The target is a putative NAD(P)H nitroreductase from Micrococcales.

Target sequence: MSEYGGPAYRALRRRRSHSKVTEEAPSREELEAYVAAMASVSDHSRMRPWRIIELRGKDRKKLAKGLAKASGEDRGKYIAKMTRAPLVLVIVVSPGDTRKVPLWEQEAVASGVAHLLGLLLHESGWGSIWKSGTHTRSKAVRKALGVRKPEYLLGWLHVGGIPERDRAEKPRKPLDLSRHLSGPG

Starting nanobody, numbered sequentially along the chain: QVQLQESGGGLVQAGGSLRLSCAASGSIYRIVRMGWYRQAPGKEREFVATINALGIPAYADSVKGRFTISRDNAKNTVYLQMNSLKPEDTAVYYCAVEALLTPDDEYYHLYWGQGTQVTVSS

Modelled complex:
């Protein structure tokens, strides 16, 4: 273990995705603090081309019903999946003027927000996992949440407390740095 | 090693108030969350309230508006002000602290207090 690295480095090294969570969830007030911190995300012209939809209780079923409709699969299956966590945070891309900033750059900002939100949640002791899939961008899913073009979804975070038995996690395999950092050519 | 010192429980009539406290001591690098859980006889332990490192609380629906959690970071102490107590609040209340003991810890440790009895008579 290195003695170097400040809070951000250590938080990133520590972060894990948690698909199994408890029934506890951060309050709306706590979420507002995390979302407010996203003002610091690298963002061309400060467009802030994203928003978060908070789903709790029965609202989680709206997403499930959209997914079932889009896939043609059993509604009960998706309801079970979407209600496993007490809180679901839907990541929405809200595009601004694409003539000034191409859509892919705007989507990159929204993706950054999703990753950093997951990091802040974990730093605060919450478990989360980012989910998406084939039907994330479908009309049925978008309409189920009242999201209208030109907005679209990047997926959602399942959020809850980290189960006690999952708190001792195994080390990750290191990266092969030669595959991920190089000079030009 | 973390030690939790709980106090403030007792017997009170319905409608009354109690204030619980829990002080964490020992070698602690960072406390990410502190809070209270409770367990009534024959029931599973359930979440009551937590407060994170930013001072932002979360409450179980059953206690919202009646209980207030706060923390004193200088003393590593969490408080639960319990107002408008009901017989249903009768339980052993456990302090819980989530912490990193050193900067190098790879996961959050969860520590539990011994529990303090709260009894609300009707």
């Amino acid at each position: 273990m290195s003695e170097y690295g400040g809070p951000a480095y250590r938080a990133l090294r520590r972060r894990r995705s948690h698909s199994k969570v408890t029934e506890e969830a951060p309050s709306r007030e706590e979420l507002e603090a995390y979302v407010a911190a996203m003002a610091s995300v690298s963002d061309h012209s400060r467009m802030r081309p994203w928003r978060i939809i908070e789903l709790r209780g029965k609202d989680r079923k709206k997403l499930a019903k959209g997914l079932a409709k889009a896939s043609g699969e059993d509604r009960g299956k998706y309801i079970a999946k979407m209600t496993r966590a007490p809180l679901v945070l839907v990541i929405v891309v809200s595009p601004g003027d694409t003539r000034k900033v191409p859509l892919w750059e705007q989507e990159a900002v929204a993706s950054g927000v999703a990753h950093l939100l997951g990091l802040l949640l974990h730093e605060s002791g919450w478990g989360s996992i980012w989910k998406s899939g084939t039907h994330t961008r479908s009309k049925a899913v978008r309409k189920a949440l009242g999201v209208r073009k030109p907005e679209y979804l990047l997926g959602w975070l399942h959020v809850g407390g980290i189960p006690e038995r999952d708190r001792a996690e195994k080390p990750r395999k290191p990266l092969d740095l030669s595959r991920h950092l190089s000079g030009p050519g | 090693q973390v030690q939790l010192q709980e106090s403030g429980g007792g017997l009170v009539q319905a409608g009354g108030s109690l204030r619980l406290s829990c002080a964490a001591s020992g070698s602690i690098y960072r406390i990410v969350r502190m809070g209270w859980y409770r367990q009534a006889p024959g029931k599973e332990r359930e979440f009551v309230a937590t407060i994170n490192a930013l001072g932002i609380p979360a409450y179980a629906d059953s206690v919202k508006g009646r209980f207030t959690i706060s923390r004193d970071n200088a003393k590593n102490t969490v408080y639960l002000q319990m107002n408008s107590l009901k017989p249903e609040d009768t339980a052993v209340y456990y302090c819980a602290v989530e912490a990193l003991l050193t900067p190098d810890d790879e996961y959050y440790h969860l520590y539990w207090g011994q529990g303090t009895q709260v009894t609300v008579s009707s």

Every structure and binding outcome here is computed, and none has been measured.

## Variant 1: A58M and E98L

After A58M and E98L, the binder is predicted to bind much more tightly. In CDR2, Ala58 only grazes target Ser27, whereas methionine packs against Pro26, Ser27 and Trp126. In CDR3, Leu98 trades glutamate's salt bridge with target Arg167 for contact with Gly125, and binder Arg33 loses its unfavorable proximity to Arg167. Neither mutation can be credited alone, and both are carried forward.

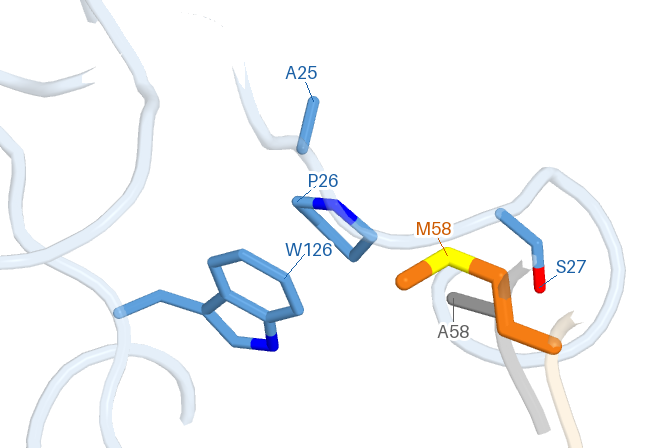
A58M near target Pro26, Ser27 and Trp126, with the old side chain gray, the new one orange and target residues blue. Here and below, any dashes link polar atoms that lie close in one sampled model; the text goes by what most predictions agree on, which may be fewer bonds.

## Variant 2: L100Y

The predicted verdict on L100Y is much weaker binding. Leucine and tyrosine both pack against target Arg14, but binder Leu98 loses Gly125 while new contacts form elsewhere. The larger ring may shift CDR3, so Leu100 stays.

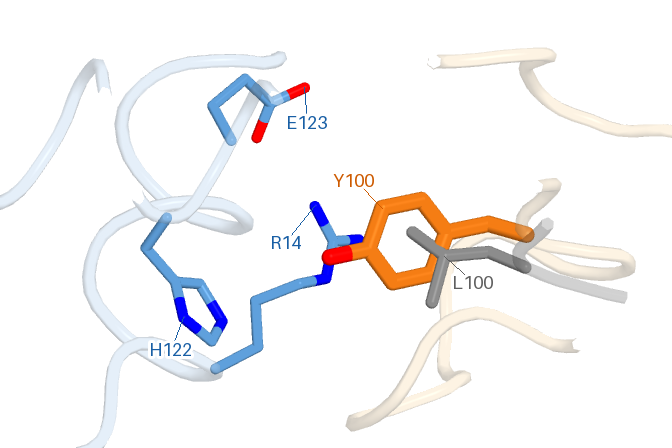
L100Y near target Arg14, His122 and Glu123.

## Variant 3: R30E

Modelled with the target, R30E seems a far weaker binder. Arg30 in CDR1 forms a salt bridge with target Glu123, while glutamate finds no steady partner. Reversing the charge probably turns attraction into repulsion, and the mutation is dropped.

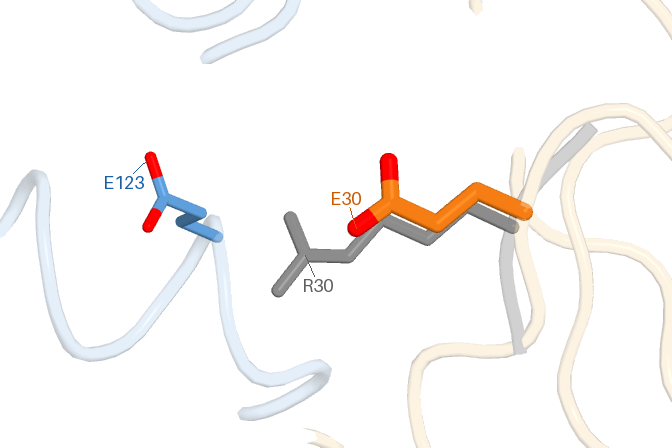
R30E near target Glu123.

## Variant 4: R30K

R30K is predicted to bind about as well as the best design so far. Lysine preserves the salt bridge to target Glu123, suggesting that positive charge matters more here than arginine's shape. Arg30 stays.

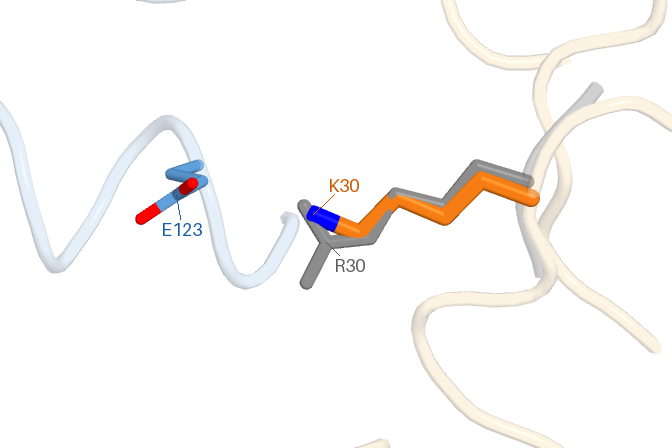
R30K near target Glu123.

## Variant 5: Y108F and L110Y

With Y108F and L110Y in CDR3, the model predicts tighter binding. Phe108 gives up tyrosine's hydrogen bonds to the backbone of target His122 and Glu123 but still packs against His122, Gly125 and Ile162. Tyr110 keeps leucine's contact with target Glu164 and also reaches Ile162, packing against it and hydrogen-bonding to its backbone. This may outweigh the lost bonds, though neither mutation is isolated. Both are kept.

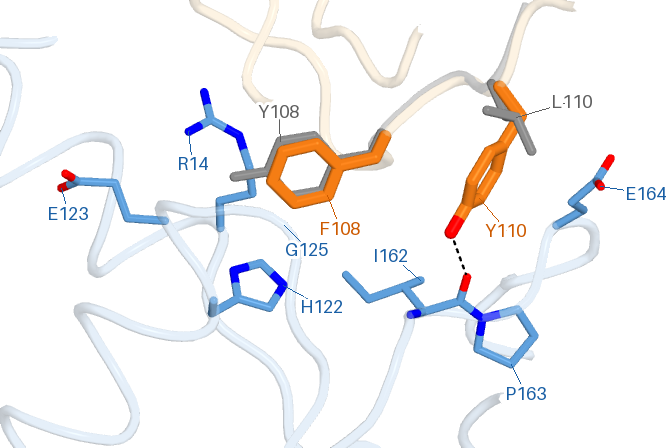
Y108F and L110Y near target His122, Gly125, Ile162 and Glu164.

## Variant 6: P57T and M58A

For P57T with M58A, the computed verdict is steady binding. Threonine, like proline, only brushes target Ser27 and Glu29. Alanine gives up methionine's packing on Pro26, Ser27 and Trp126. Either that packing adds little or the mutations offset each other, and the pair is not adopted.

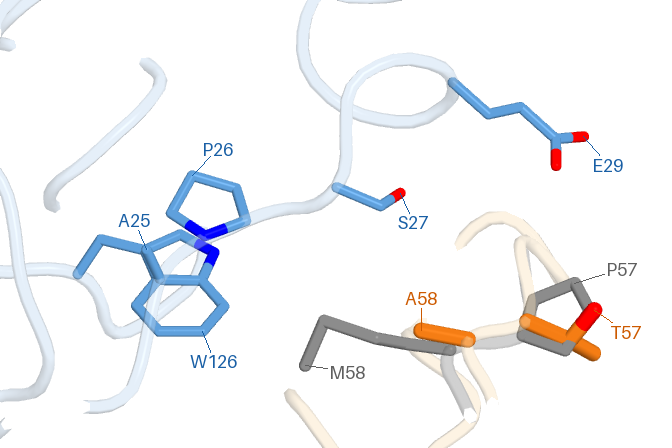
P57T and M58A near target Pro26, Ser27, Glu29 and Trp126.

## Variant 7: R33M and Y110F

The R33M and Y110F variant models as a much weaker binder, with no reliable placement on the target. Arg33 normally hydrogen-bonds to the backbone of target Ser124 and Gly125 and rests against Trp126. Methionine cannot donate those bonds, and phenylalanine lacks Tyr110's hydroxyl for bonding to target Ile162. Either loss could be responsible, and both mutations are discarded.

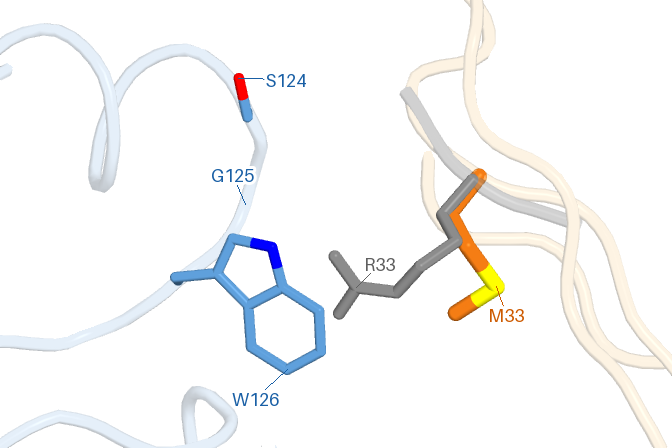
R33M, laid onto the earlier design's pose, near target Ser124, Gly125 and Trp126.

## Variant 8: D105I

D105I looks weaker in prediction than the best design so far. Both residues make a backbone hydrogen bond with target Arg14, so the direct contact does not explain the decline. Nearby, binder Tyr107 loses target Arg16 and Ala168, hinting that aspartate helps shape the loop. Asp105 stays.

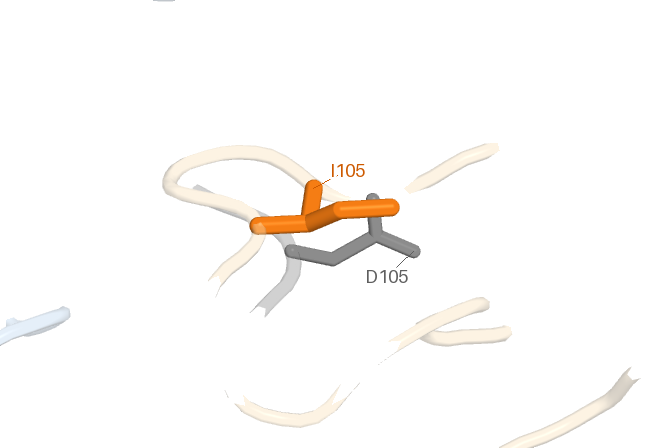
D105I, with no target residue close enough to be drawn.

## Variant 9: Y107H and Y110D

After Y107H and Y110D, predicted binding is far weaker. Tyr107 lies against target Arg16, Asp166 and Arg167 and bonds to the Ala168 backbone, whereas histidine touches only Glu169. Asp110 loses target Ile162 and puts negative charge beside Glu164, which also loses its hydrogen bond with binder Trp112. Lost packing and repulsion may both contribute, and the tyrosines stay.

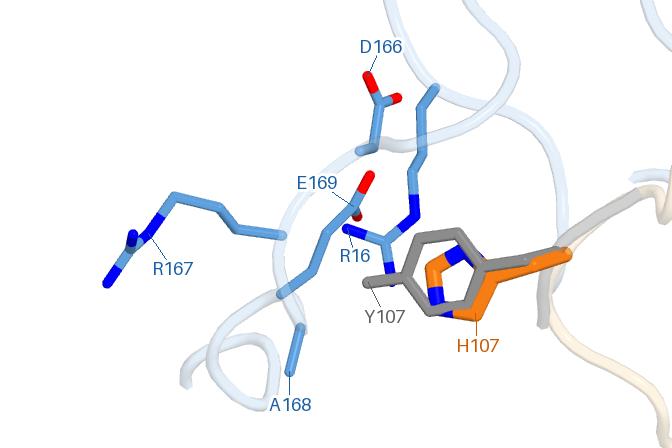
Y107H near target Arg16, Asp166, Arg167, Ala168 and Glu169.

## Variant 10: P103L and F108V

The computed verdict on P103L with F108V is much weaker binding. Leu103 keeps proline's contacts with target Arg10 and Arg14, but lacks its backbone rigidity. Val108 retains target Ile162 while losing His122 and Gly125. A looser loop or an underfilled site could explain the result, and neither mutation is kept.

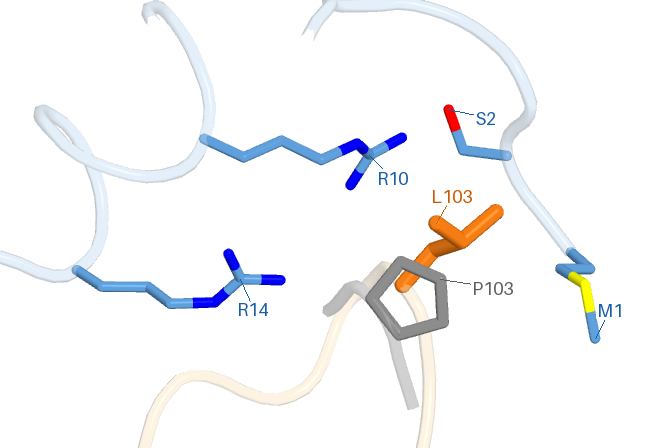
P103L near target Arg10 and Arg14.

## Variant 11: V32R and I56V

Modelled together, V32R and I56V give a seemingly far weaker binder with no dependable pose. Val32 in CDR1 sits against target Ser124, where a long, charged arginine may not fit. Valine also shortens the Ile56 side chain that packs against target Glu29 and Glu30. The effects cannot be separated, and both mutations are dropped.

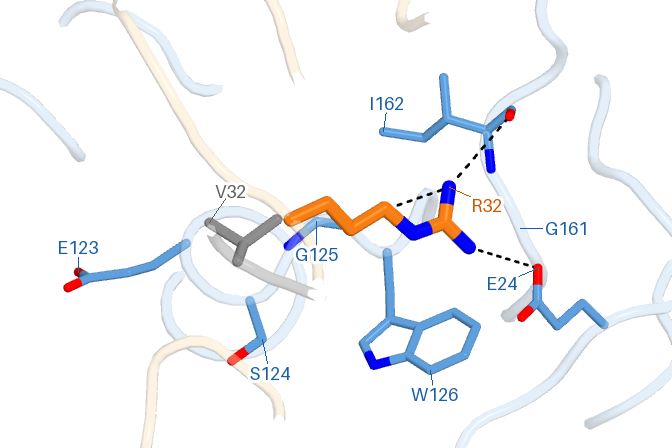
V32R near target Glu123, Ser124, Gly125 and Trp126.

## Variant 12: D104S

D104S is expected to bind neither better nor worse than the best design so far. Aspartate only skims target Arg13 here, and serine only skims Glu3, suggesting a peripheral position that tolerates either small polar residue. Asp104 stays.

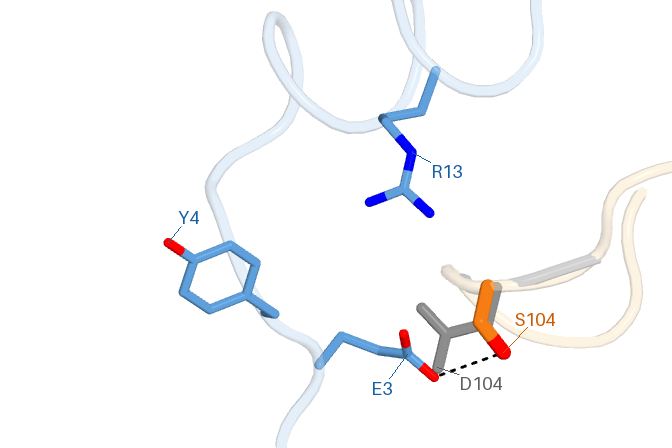
D104S near target Glu3, Tyr4 and Arg13.

## Variant 13: I56H and D104W

With I56H and D104W, the binder is predicted to bind much more loosely. His56 still packs against target Glu29 and Glu30, and Trp104 gains packing on Arg10. Elsewhere, binder Arg33 loses its bond to Ser124, Met58 loses Pro26 and Trp126, and Phe47 gains Glu23 and Glu24. The binder may sit differently, though the cause is unclear. Neither mutation is kept.

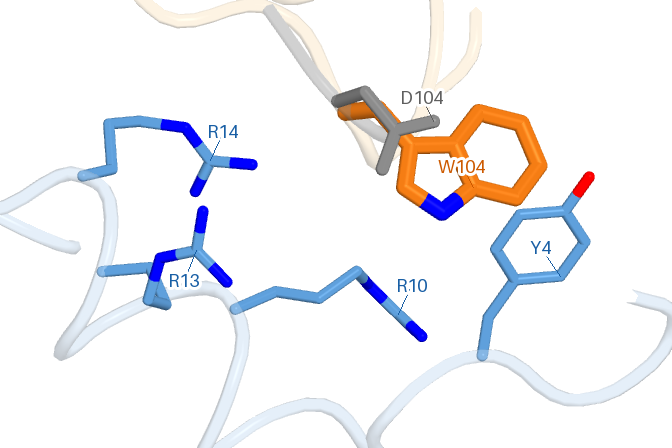
D104W near target Tyr4, Arg10, Arg13 and Arg14.

## Variant 14: L98N and L100F

For L98N with L100F, the predicted verdict is far weaker binding, and no convincing complex emerges. Asparagine puts a polar group where Leu98 meets target Gly125. Phenylalanine puts a ring where Leu100 meets Arg14, echoing the unfavorable L100Y. Either could disturb the fit, so both leucines stay.

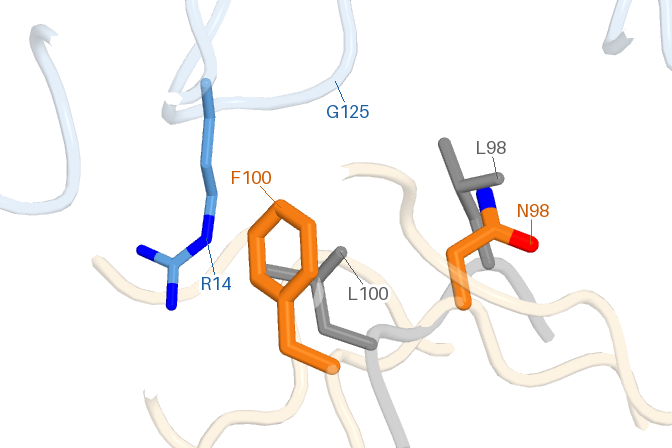
L98N and L100F near target Arg14 and Gly125.

## Variant 15: F108R and Y110L

The F108R and Y110L variant appears much weaker in the model. Arg108 adds a hydrogen bond to target His122 but loses phenylalanine's contact with Gly125. Leu110 touches Glu164 and loses tyrosine's hold on Ile162. The new bond apparently cannot make up for these losses, and the pair is dropped.

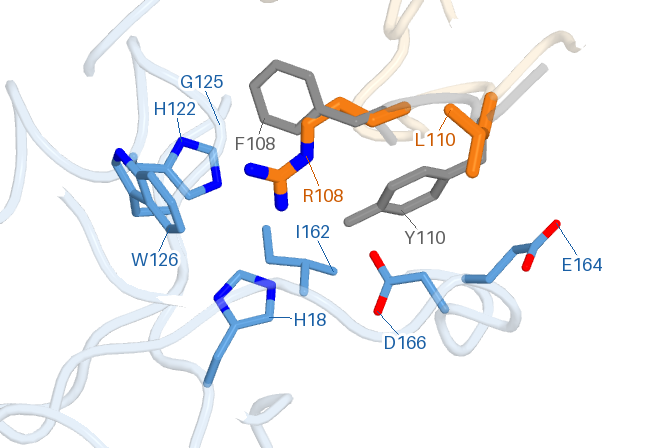
F108R and Y110L near target His122, Gly125, Ile162 and Glu164.

## Variant 16: N52F and Y110L

N52F with Y110L is predicted to bind far worse than the best design so far, and has no trustworthy pose. Phenylalanine cannot make the hydrogen bond from Asn52 in CDR2 to target Glu30, and leucine cannot make Tyr110's bond to Ile162. Either may matter, and neither mutation is retained.

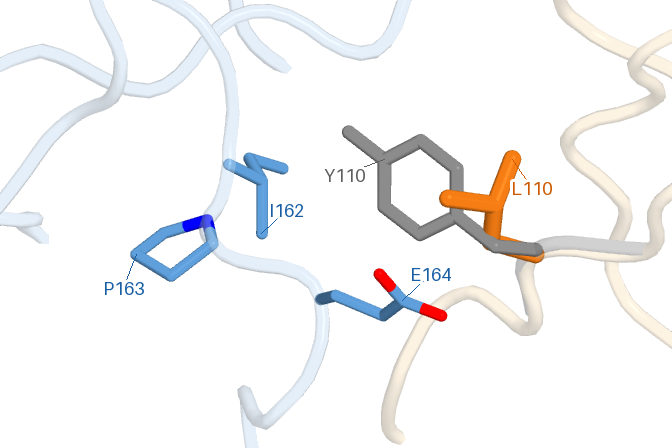
Y110L near target Ile162, Pro163 and Glu164.

## Variant 17: Y29R

After Y29R, the binder is expected to bind more loosely. Tyr29 in CDR1 makes only glancing contact with target Arg10, but arginine brings positive charge close to it. Repulsion is the likely cost, so Tyr29 stays.

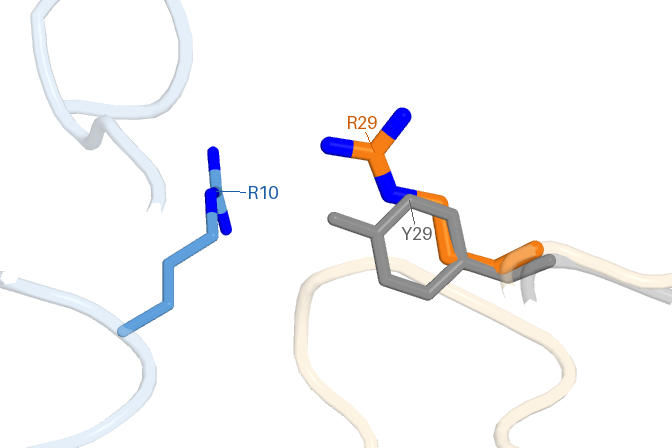
Y29R near target Arg10.

## Variant 18: M58A

The computed verdict on M58A alone is improved binding, and the mutation is kept. Alanine gives up target Pro26 and Trp126 but still packs against Ser27. Binder Phe47 gains packing and a backbone hydrogen bond with Glu23, and Arg33 gains packing on Ser124, so the smaller residue may let the binder settle closer. In hindsight, E98L probably drove the gain in variant 1, and P57T may have masked alanine's benefit in variant 6.

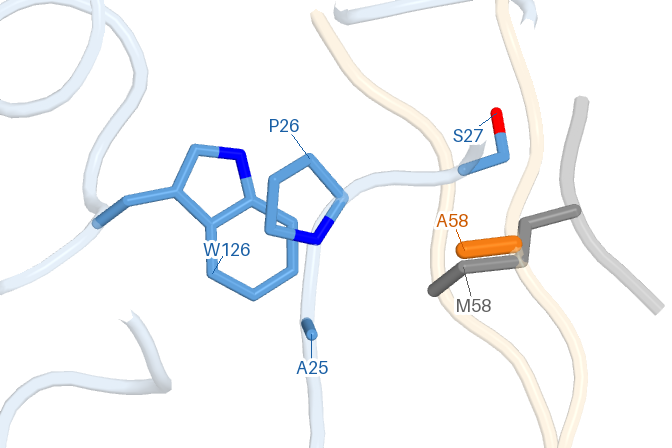
M58A near target Pro26, Ser27 and Trp126.

## The resulting design

Variant 18 is the best overall. It differs from the start by E98L, Y108F and L110Y, and is predicted to bind far better, with a confidently modelled interface.

Final sequence: QVQLQESGGGLVQAGGSLRLSCAASGSIYRIVRMGWYRQAPGKEREFVATINALGIPAYADSVKGRFTISRDNAKNTVYLQMNSLKPEDTAVYYCAVLALLTPDDEYFHYYWGQGTQVTVSS

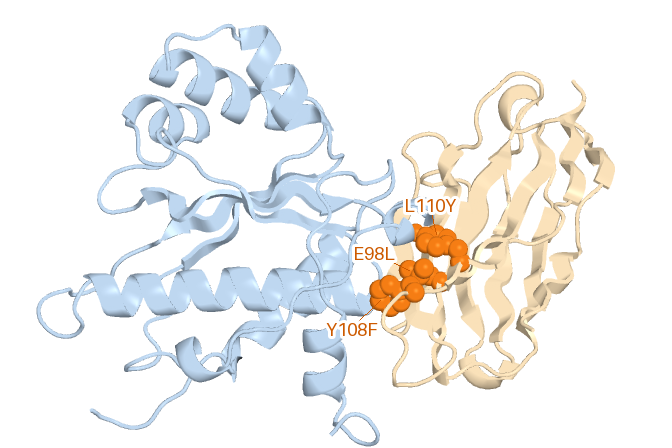
The whole final complex, with the target pale blue, the binder pale orange and side chains that differ from the start as orange spheres.

## What this target wants

The predictions favor a binder that covers the target's His122 to Trp126 stretch, with Arg33 donating backbone hydrogen bonds, compact Val32 against Ser124, and nonpolar Leu98 and Phe108 against Gly125. Beside these, they favor tyrosines at binder position 110, reaching Ile162, and at 107, against Arg16 and Arg167. Binder Leu100, Pro103 and Asp105 hold target Arg14.

On the other flank, the modelled interface uses polar Asn52 and aliphatic Ile56 at target Glu30, with framework Tyr37 and Phe47 at Glu24. Binder position 58 does better with small alanine. Position 30 favors arginine or lysine, although its salt bridge is not among the final design's contacts.

The predictions argue against like charges facing target Glu123, Arg10 and probably Glu164, a bulky ring at binder position 100, and isoleucine at 105. Many of the other preferences rest on paired mutations, so they are less certain residue by residue.